# Nanobody variants against the HTH-type transcriptional regulator SinR

Target, SinR from Bacillota: MGLKLKLKRIEKGFKQCELAEKIGVSRYSLSALERGKVKNPNLEVIKKISEILETPVQELFFNDNE

Starting nanobody, numbered sequentially rather than by an antibody scheme: QVQLQESGGGLVQPGGSLRLSCAASGYTSDDYQDNWVRQAPGEGREWVSGISGISGTIYYADSVKGRFTIARDNVKNTLYLLMDSLKSDDTAVYYCARLVRDMARPMIHPYWGQGTQVTVSS

In silico complex, binder last:
């Protein structure tokens, strides 16, 4: 999980701070997710991201190098 | 904990078909999603398809939609991937993976199989 999250955020037109506010996390936490530094993400966070970005949880989670 | 073992890979010509199987043994919570994930040589992992254990909701990556079919036999505890109209770009090691909600924490945890090689060559 990382690069696909960043690419989908940009595709939907969100700045990092804007998406972080919508999901209820710090920009630092979102940056860590986008850089692939979080191995076991919080379920509620990834579900919110999935809803906002209209992208399946598994697509966000499993695409590591894209 | 669960153990996953893939089988059914092989060498096939373009336009051909294969059926992959993933046998699951052991125990996880019933709140899980089963997935196929592939990795081509020199590339990152690519999610292919998934099925939710509770709802049975099925998902496909755009790259395989219309060509691949995911199925699950809950009696045999086995996940399948039917691959039709295979292309050279489908050449990869295919893994089954189960995403499970951690019962002690609000976290998701992946369990991985060992992988099975699929080679599509003219």
């Amino acid at each position: 999980m990382g690069l696909k999250l960043k690419l989908k955020r940009i595709e939907k037109g969100f700045k990092q701070c804007e998406l972080a506010e919508k999901i209820g996390v710090s920009r630092y936490s979102l940056s860590a997710l986008e850089r692939g530094k979080v191995k076991n993400p919080n379920l509620e966070v990834i579900k919110k991201i999935s809803e906002i970005l209209e992208t399946p949880v598994q697509e966000l989670f499993f695409n590591d190098n894209e | 904990q669960v153990q996953l073992q893939e089988s059914g890979g092989g060498l096939v010509q373009p336009g051909g078909s294969l059926r992959l199987s993933c046998a699951a043994s052991g125990y996880t919570s019933d709140d899980y999603q089963d997935n196929w994930v592939r990795q081509a040589p020199g590339e990152g992992r690519e999610w292919v398809s998934g099925i939710s254990g509770i709802s049975g909701t099925i998902y496909y990556a755009d790259s395989v939609k219309g060509r691949f079919t995911i199925a699950r036999d809950n009696v045999k505890n086995t996940l399948y991937l039917l691959m039709d109209s295979l292309k050279s770009d489908d050449t990869a090691v295919y893994y089954c993976a189960r995403l499970v909600r951690d019962m002690a924490r609000p976290m998701i945890h992946p369990y991985w199989g060992q992988g099975t090689q699929v080679t599509v060559s003219s």

All structures and outcomes described here are computed predictions, not measurements.

## G50A and H109F

This variant changes binder G50 in CDR2 and H109 in CDR3. Neither has assignable contacts, because the starting design, the initial incumbent, cannot be reliably placed on SinR. The predicted effect on binding is detrimental. Placement remains uncertain, and neither mutation can be singled out.

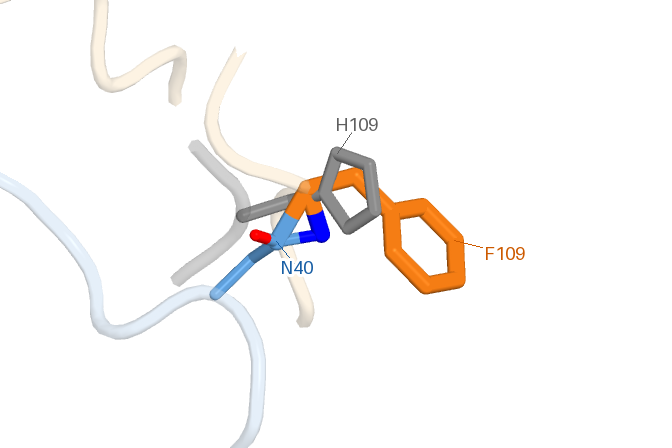
H109F near target N40, with the designs superposed, the old side chain gray, the new one orange and the target blue. Here and below, any dashes link polar atoms that lie close in one sampled model; only those that persist from model to model count as bonds in the text.

## G50R

Binder G50, with no established partner, becomes a long, positively charged arginine. Evaluated for its effect on binding, the mutation receives an unfavorable prediction. No dependable binding geometry emerges to explain why.

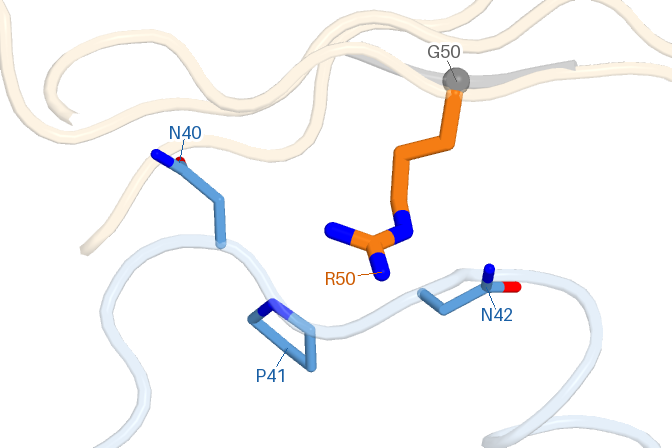
G50R near target N40, P41 and N42, with the designs superposed.

## H109S

A small, polar serine replaces binder H109, whose contacts are undefined. The model suggests that H109S has little effect on recognition of the target. The complex is still unresolved, and the starting design remains the incumbent.

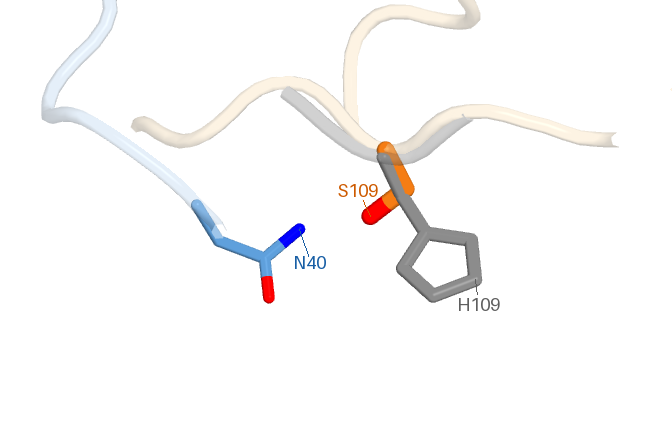
H109S beside target N40.

## N35V

Binder N35 in CDR1, also without a known partner, trades its amide for a branched hydrocarbon. Against the incumbent, the computed outcome is negative for binding. The variant's orientation is too uncertain to suggest a cause.

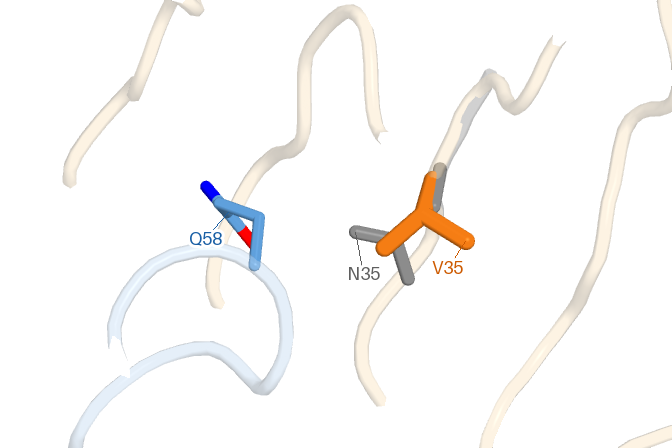
N35V near target Q58, with the designs superposed.

## I108W

A bulky tryptophan replaces binder I108 in CDR3, whose contacts are likewise undetermined. For I108W, the model expects binding to fall. There is again no trustworthy interface to interpret.

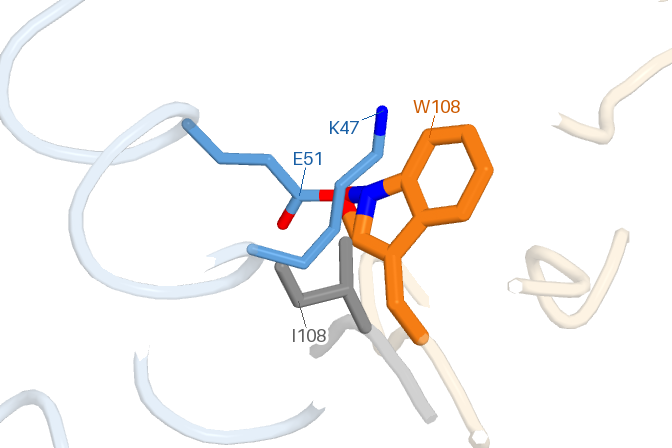
I108W near target K47 and E51, with the designs superposed.

## P106N

Binder P106 in CDR3, which has no assignable contacts, becomes asparagine. P106N seems to enhance predicted affinity. The nanobody now adopts a defined position, with N106 hydrogen bonding to target N42 and pairing backbone to backbone with target L43. Proline restricts the loop and lacks a backbone NH, so asparagine plausibly helps by freeing the main chain for pairing while adding a polar side chain. This variant becomes the incumbent.

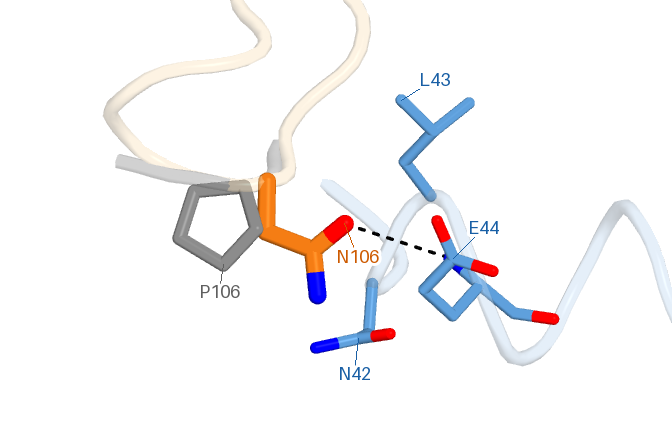
P106N with target N42, L43 and E44.

## R101V

Binder R101 in CDR3, which rests against target L43, is shortened to valine. The modelled effect on binding is about neutral. V101 keeps the L43 contact, while binder M103 loses its own. Binder N35 gains contact with target Q58, and binder N106 with target E44. The arginine's charge appears dispensable beside this leucine, but the mutation is not carried forward.

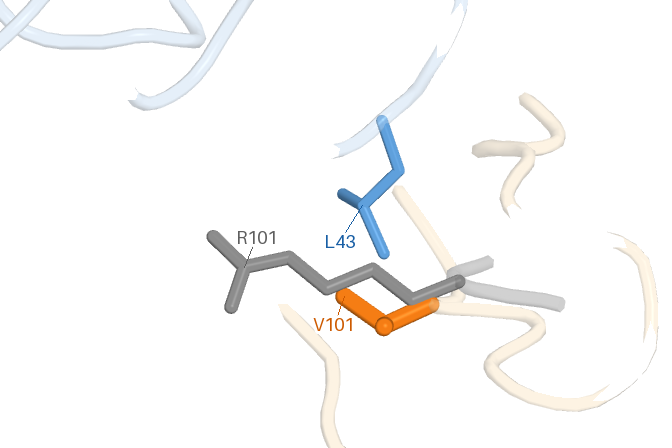
R101V beside target L43.

## N35G

Binder N35 lies against target F62, and glycine removes its side chain. The computed call on binding is strongly unfavorable. The nanobody no longer settles into a reliable position. Glycine may leave a gap beside the aromatic ring or loosen the local backbone.

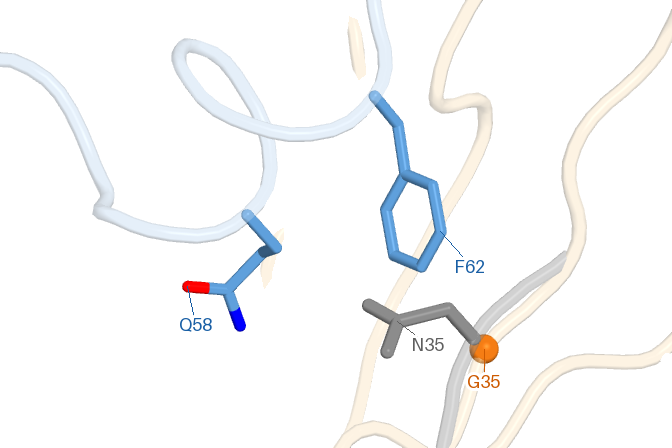
N35G near target Q58 and F62, with the designs superposed.

## L99I and N106D

In CDR3, binder L99 contacts target F61 and F62, while binder N106 hydrogen bonds to target N42 and L43. The model suggests that changing them to isoleucine and aspartate greatly hinders recognition. The binding geometry becomes uncertain. Branching nearer the backbone could spoil the fit against the phenylalanines, and aspartate lacks asparagine's side-chain hydrogen bond donor, but these possibilities cannot be separated.

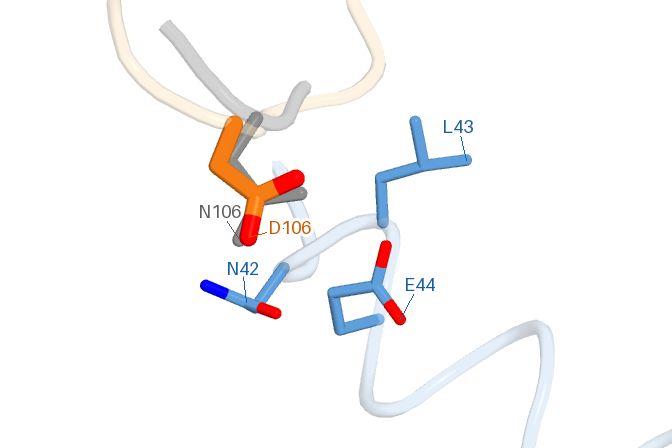
N106D with target N42, L43 and E44.

## L99Q

Binder L99, seated against target F61 and F62, changes alone to glutamine. Relative to the incumbent, the computed outcome is strongly negative for binding. No dependable interface remains. A polar amide is probably a poor substitute for leucine against these hydrophobic rings.

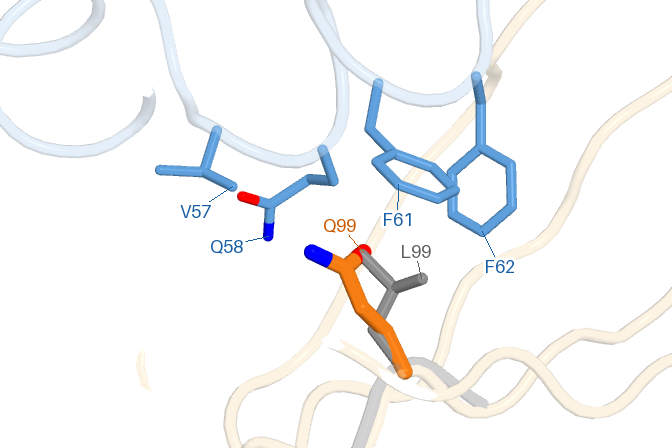
L99Q near target V57, Q58, F61 and F62, with the designs superposed.

## R101T

Threonine replaces binder R101, which contacts target L43. For R101T, the model expects binding to rise. T101 still meets L43, binder M103 and I108 lose contact with that residue, and binder N35 reaches target Q58. Similarly shaped valine gives much the same contacts without a gain, so the contacts do not explain the difference, although threonine's hydroxyl may matter. R101T joins P106N in the incumbent.

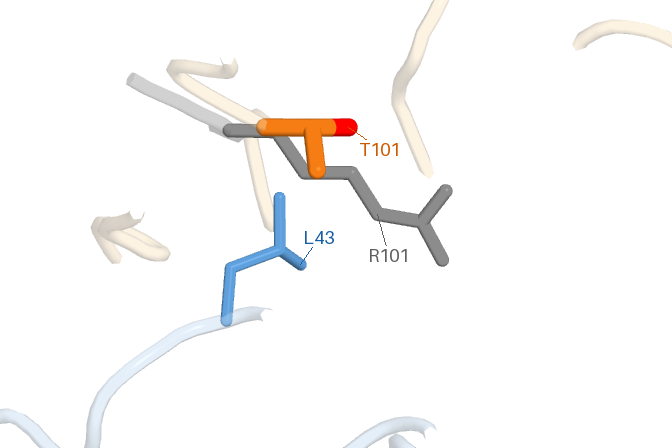
R101T beside target L43.

## M107V and I108T

In CDR3, binder M107 touches target N40, and binder I108 touches target F61. Shrinking them to valine and threonine seems to diminish predicted affinity sharply. The variant cannot be placed with confidence. Reduced hydrophobic surface beside F61 is a plausible cause, though neither mutation is tested alone.

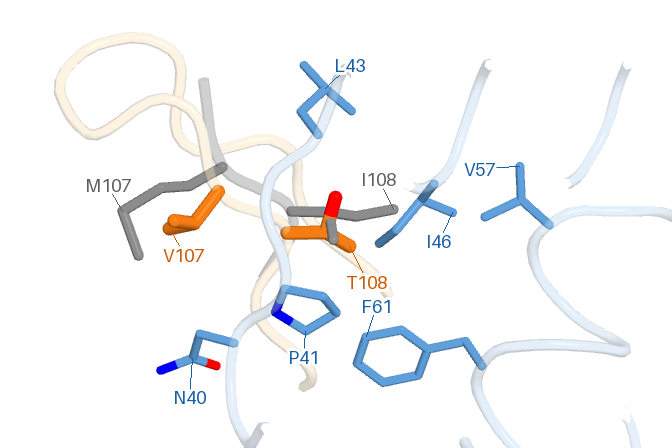
M107V and I108T with target N40, P41, L43, I46, V57 and F61.

## M107R and P110A

Binder M107, against target N40, becomes arginine, and binder P110 in CDR3, against target F61 and F62, becomes alanine. The predicted effect on binding is strongly favorable.

R107 only grazes target N40 through L43, while A110 retains the phenylalanine contacts. Binder I108 gains a main-chain hydrogen bond with target P41 and contact with target I46, and binder framework residue R45 pairs its backbone with that of target D64. Binder N35 loses target Q58, and binder Y59 draws back from target P56 and Q58. Removing proline may let CDR3 settle closer to the target, but the credit belongs to the pair. Both mutations enter the incumbent.

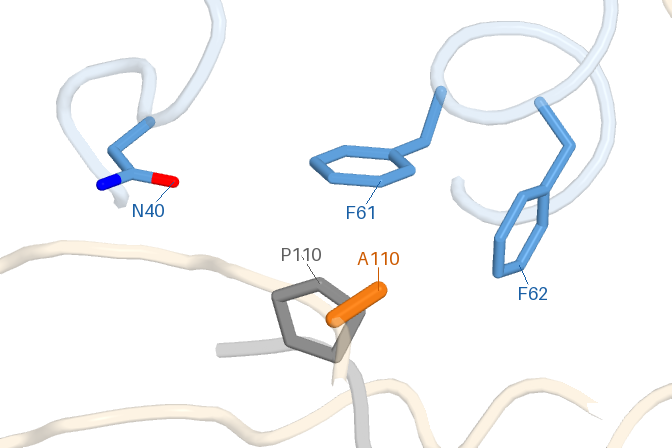
P110A with target N40, F61 and F62.

## I108E

Binder I108 now nestles among target P41, I46 and F61 and shares a backbone hydrogen bond with P41. With glutamate in its place, the modelled call on binding is strongly unfavorable.

E108 keeps that bond and lies against target L43, I46 and F61. Binder N106 loses its hydrogen bond to target N42, although binder R107 gains one to the target N40 backbone and binder Y59 contacts target Q58. The likely cost is burying a charge among hydrophobic residues, which preserved contacts do not offset.

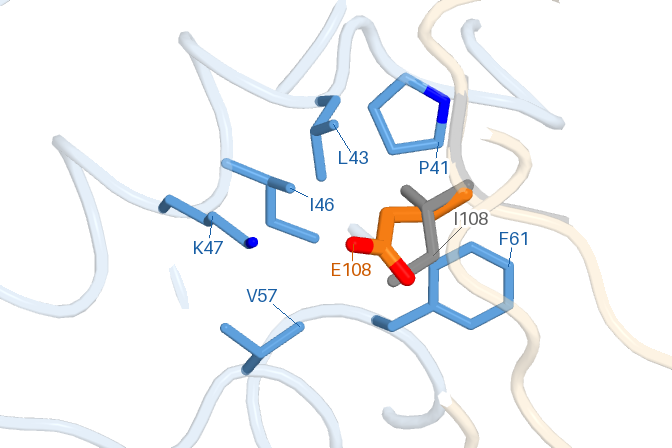
I108E among target P41, L43, I46, K47, V57 and F61.

## R107I and I108W

Binder R107, which skims target N40 through L43, becomes isoleucine, and binder I108, against target P41, I46 and F61, becomes tryptophan. The model suggests that the pair severely hinders recognition.

I107 contacts target N40, W108 spreads over target L43, I46, V57 and F61, and binder Y59 meets target P56 and Q58. However, the hydrogen bonds to target P41 and N42 disappear, as does the contact of binder H109 with N40. The large indole may displace the loop, though I107 could also contribute.

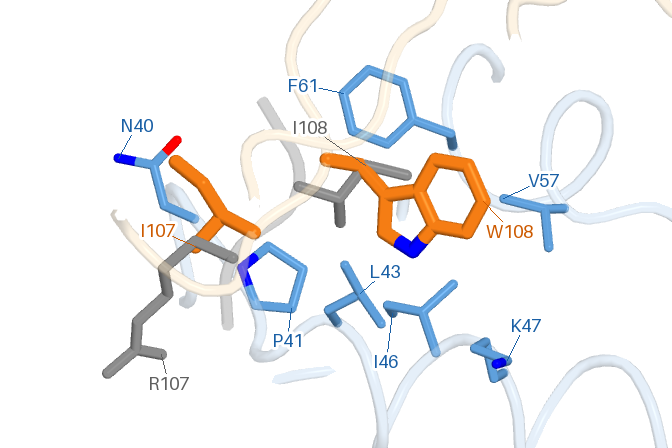
R107I and I108W with target N40, P41, L43, I46, K47, V57 and F61.

## I108W and H109D

Tryptophan again replaces binder I108 beside target P41, I46 and F61, while aspartate replaces binder H109, which leans on target N40. Compared with the incumbent, the computed outcome is strongly negative for binding.

W108 touches target L43, I46, V57 and F61, and D109 finds no stable partner. The hydrogen bonds to target P41 and N42 are lost, and binder A110 leaves F61. New interactions of binder N35, R45 and Y59 with target Q58, D64 and P56, respectively, do not compensate. Every variant containing W108 ranks lower, including the single mutant, which suggests that tryptophan is too large here.

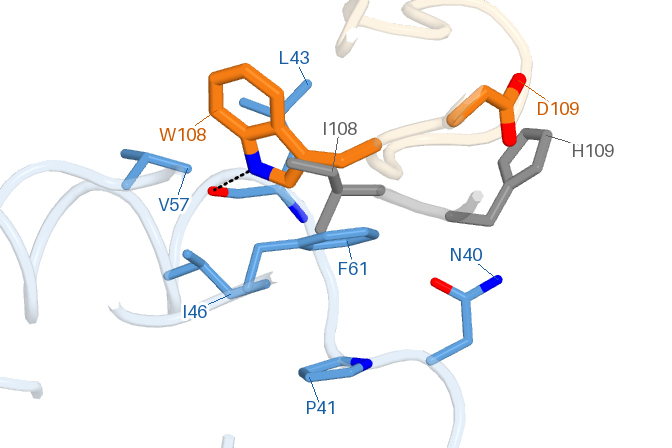
I108W and H109D with target N40, P41, L43, I46, V57 and F61.

## Y59N and I108S

Binder Y59 in CDR2, in marginal contact with target Q58, becomes asparagine, and binder I108, against target P41, I46 and F61, becomes serine. The pair seems to diminish predicted affinity greatly.

N59 only brushes target P56 and Q58. S108 keeps the backbone bond to P41 but none of the hydrophobic packing. Binder R45 and R107 gain hydrogen bonds to target D64 and N40, respectively, and binder H109 leaves N40. An unfilled hydrophobic site is the likelier explanation, although Y59N cannot be excluded.

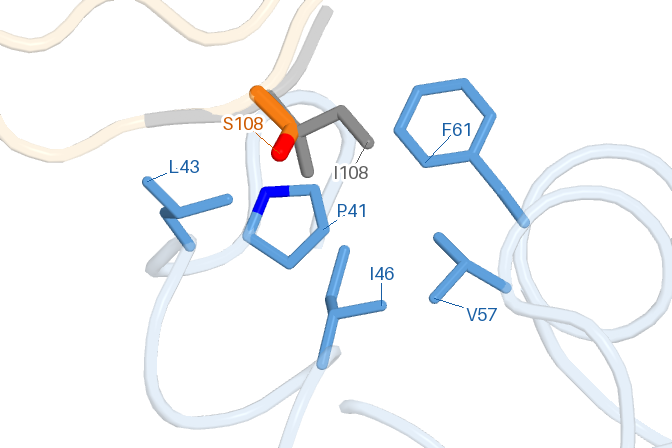
I108S with target P41, L43, I46, V57 and F61.

## A97S

Binder A97, at the base of CDR3, touches target F62, and serine adds a hydroxyl to it. For A97S, the model expects binding to hold. S97 still meets F62, while binder R45 loses its backbone pairing with target D64. Serine is probably small enough to fit, and the incumbent is retained.

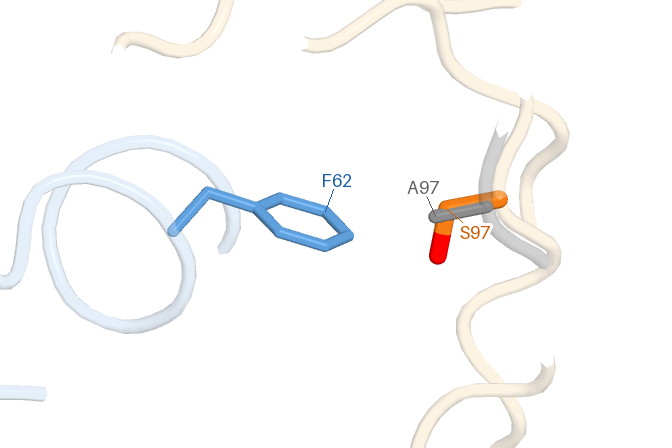
A97S beside target F62.

## R101T, P106N, M107R and P110A together

The best design carries these four mutations: QVQLQESGGGLVQPGGSLRLSCAASGYTSDDYQDNWVRQAPGEGREWVSGISGISGTIYYADSVKGRFTIARDNVKNTLYLLMDSLKSDDTAVYYCARLVTDMARNRIHAYWGQGTQVTVSS

Its predicted binding is far better than that of the starting design, and its interface is modelled with confidence.

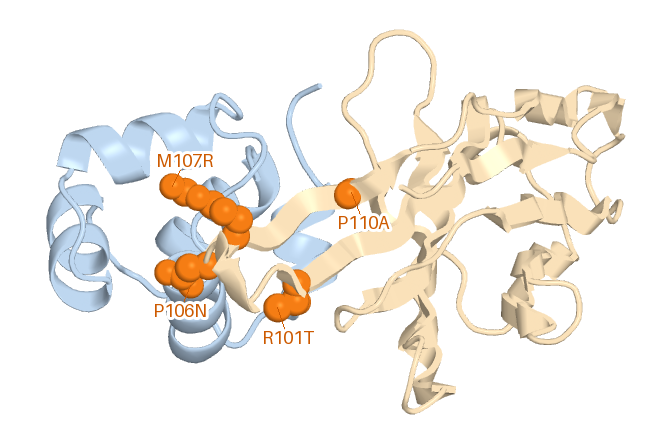
The whole complex, with SinR pale blue, the nanobody pale orange and the side chains of R101T, P106N, M107R and P110A as orange spheres.

## What SinR wants from a binder

The predictions favor a largely hydrophobic cover for the helical target residues F61 and F62. Binder L99 and A110 contact both rings, and binder N35, V37, W47, A97 and W112 surround F62. Leucine is favored at binder position 99 and asparagine at 35, while either alanine or serine suits 97. Position 108 appears to need a medium-sized aliphatic side chain, with isoleucine fitting against target P41, I46 and F61.

They also favor a CDR3 backbone that can hydrogen bond to target P41 and L43, through binder I108 and N106. Asparagine at 106 additionally bonds to target N42, and threonine is the preferred residue tested at binder 101, beside target L43. Binder R107 and A110 are supported only as a pair. The binder framework adds polar contacts, untested by mutation: R45 forms a salt bridge with target D64, and Q39 bonds to the target E66 backbone.

On the binder, the predictions argue against proline at 106, glutamine at 99, glycine or valine at 35, arginine at 50, and negative charge or great bulk at 108. Small polar residues at 108 also look unfavorable, although that evidence comes only from paired mutations.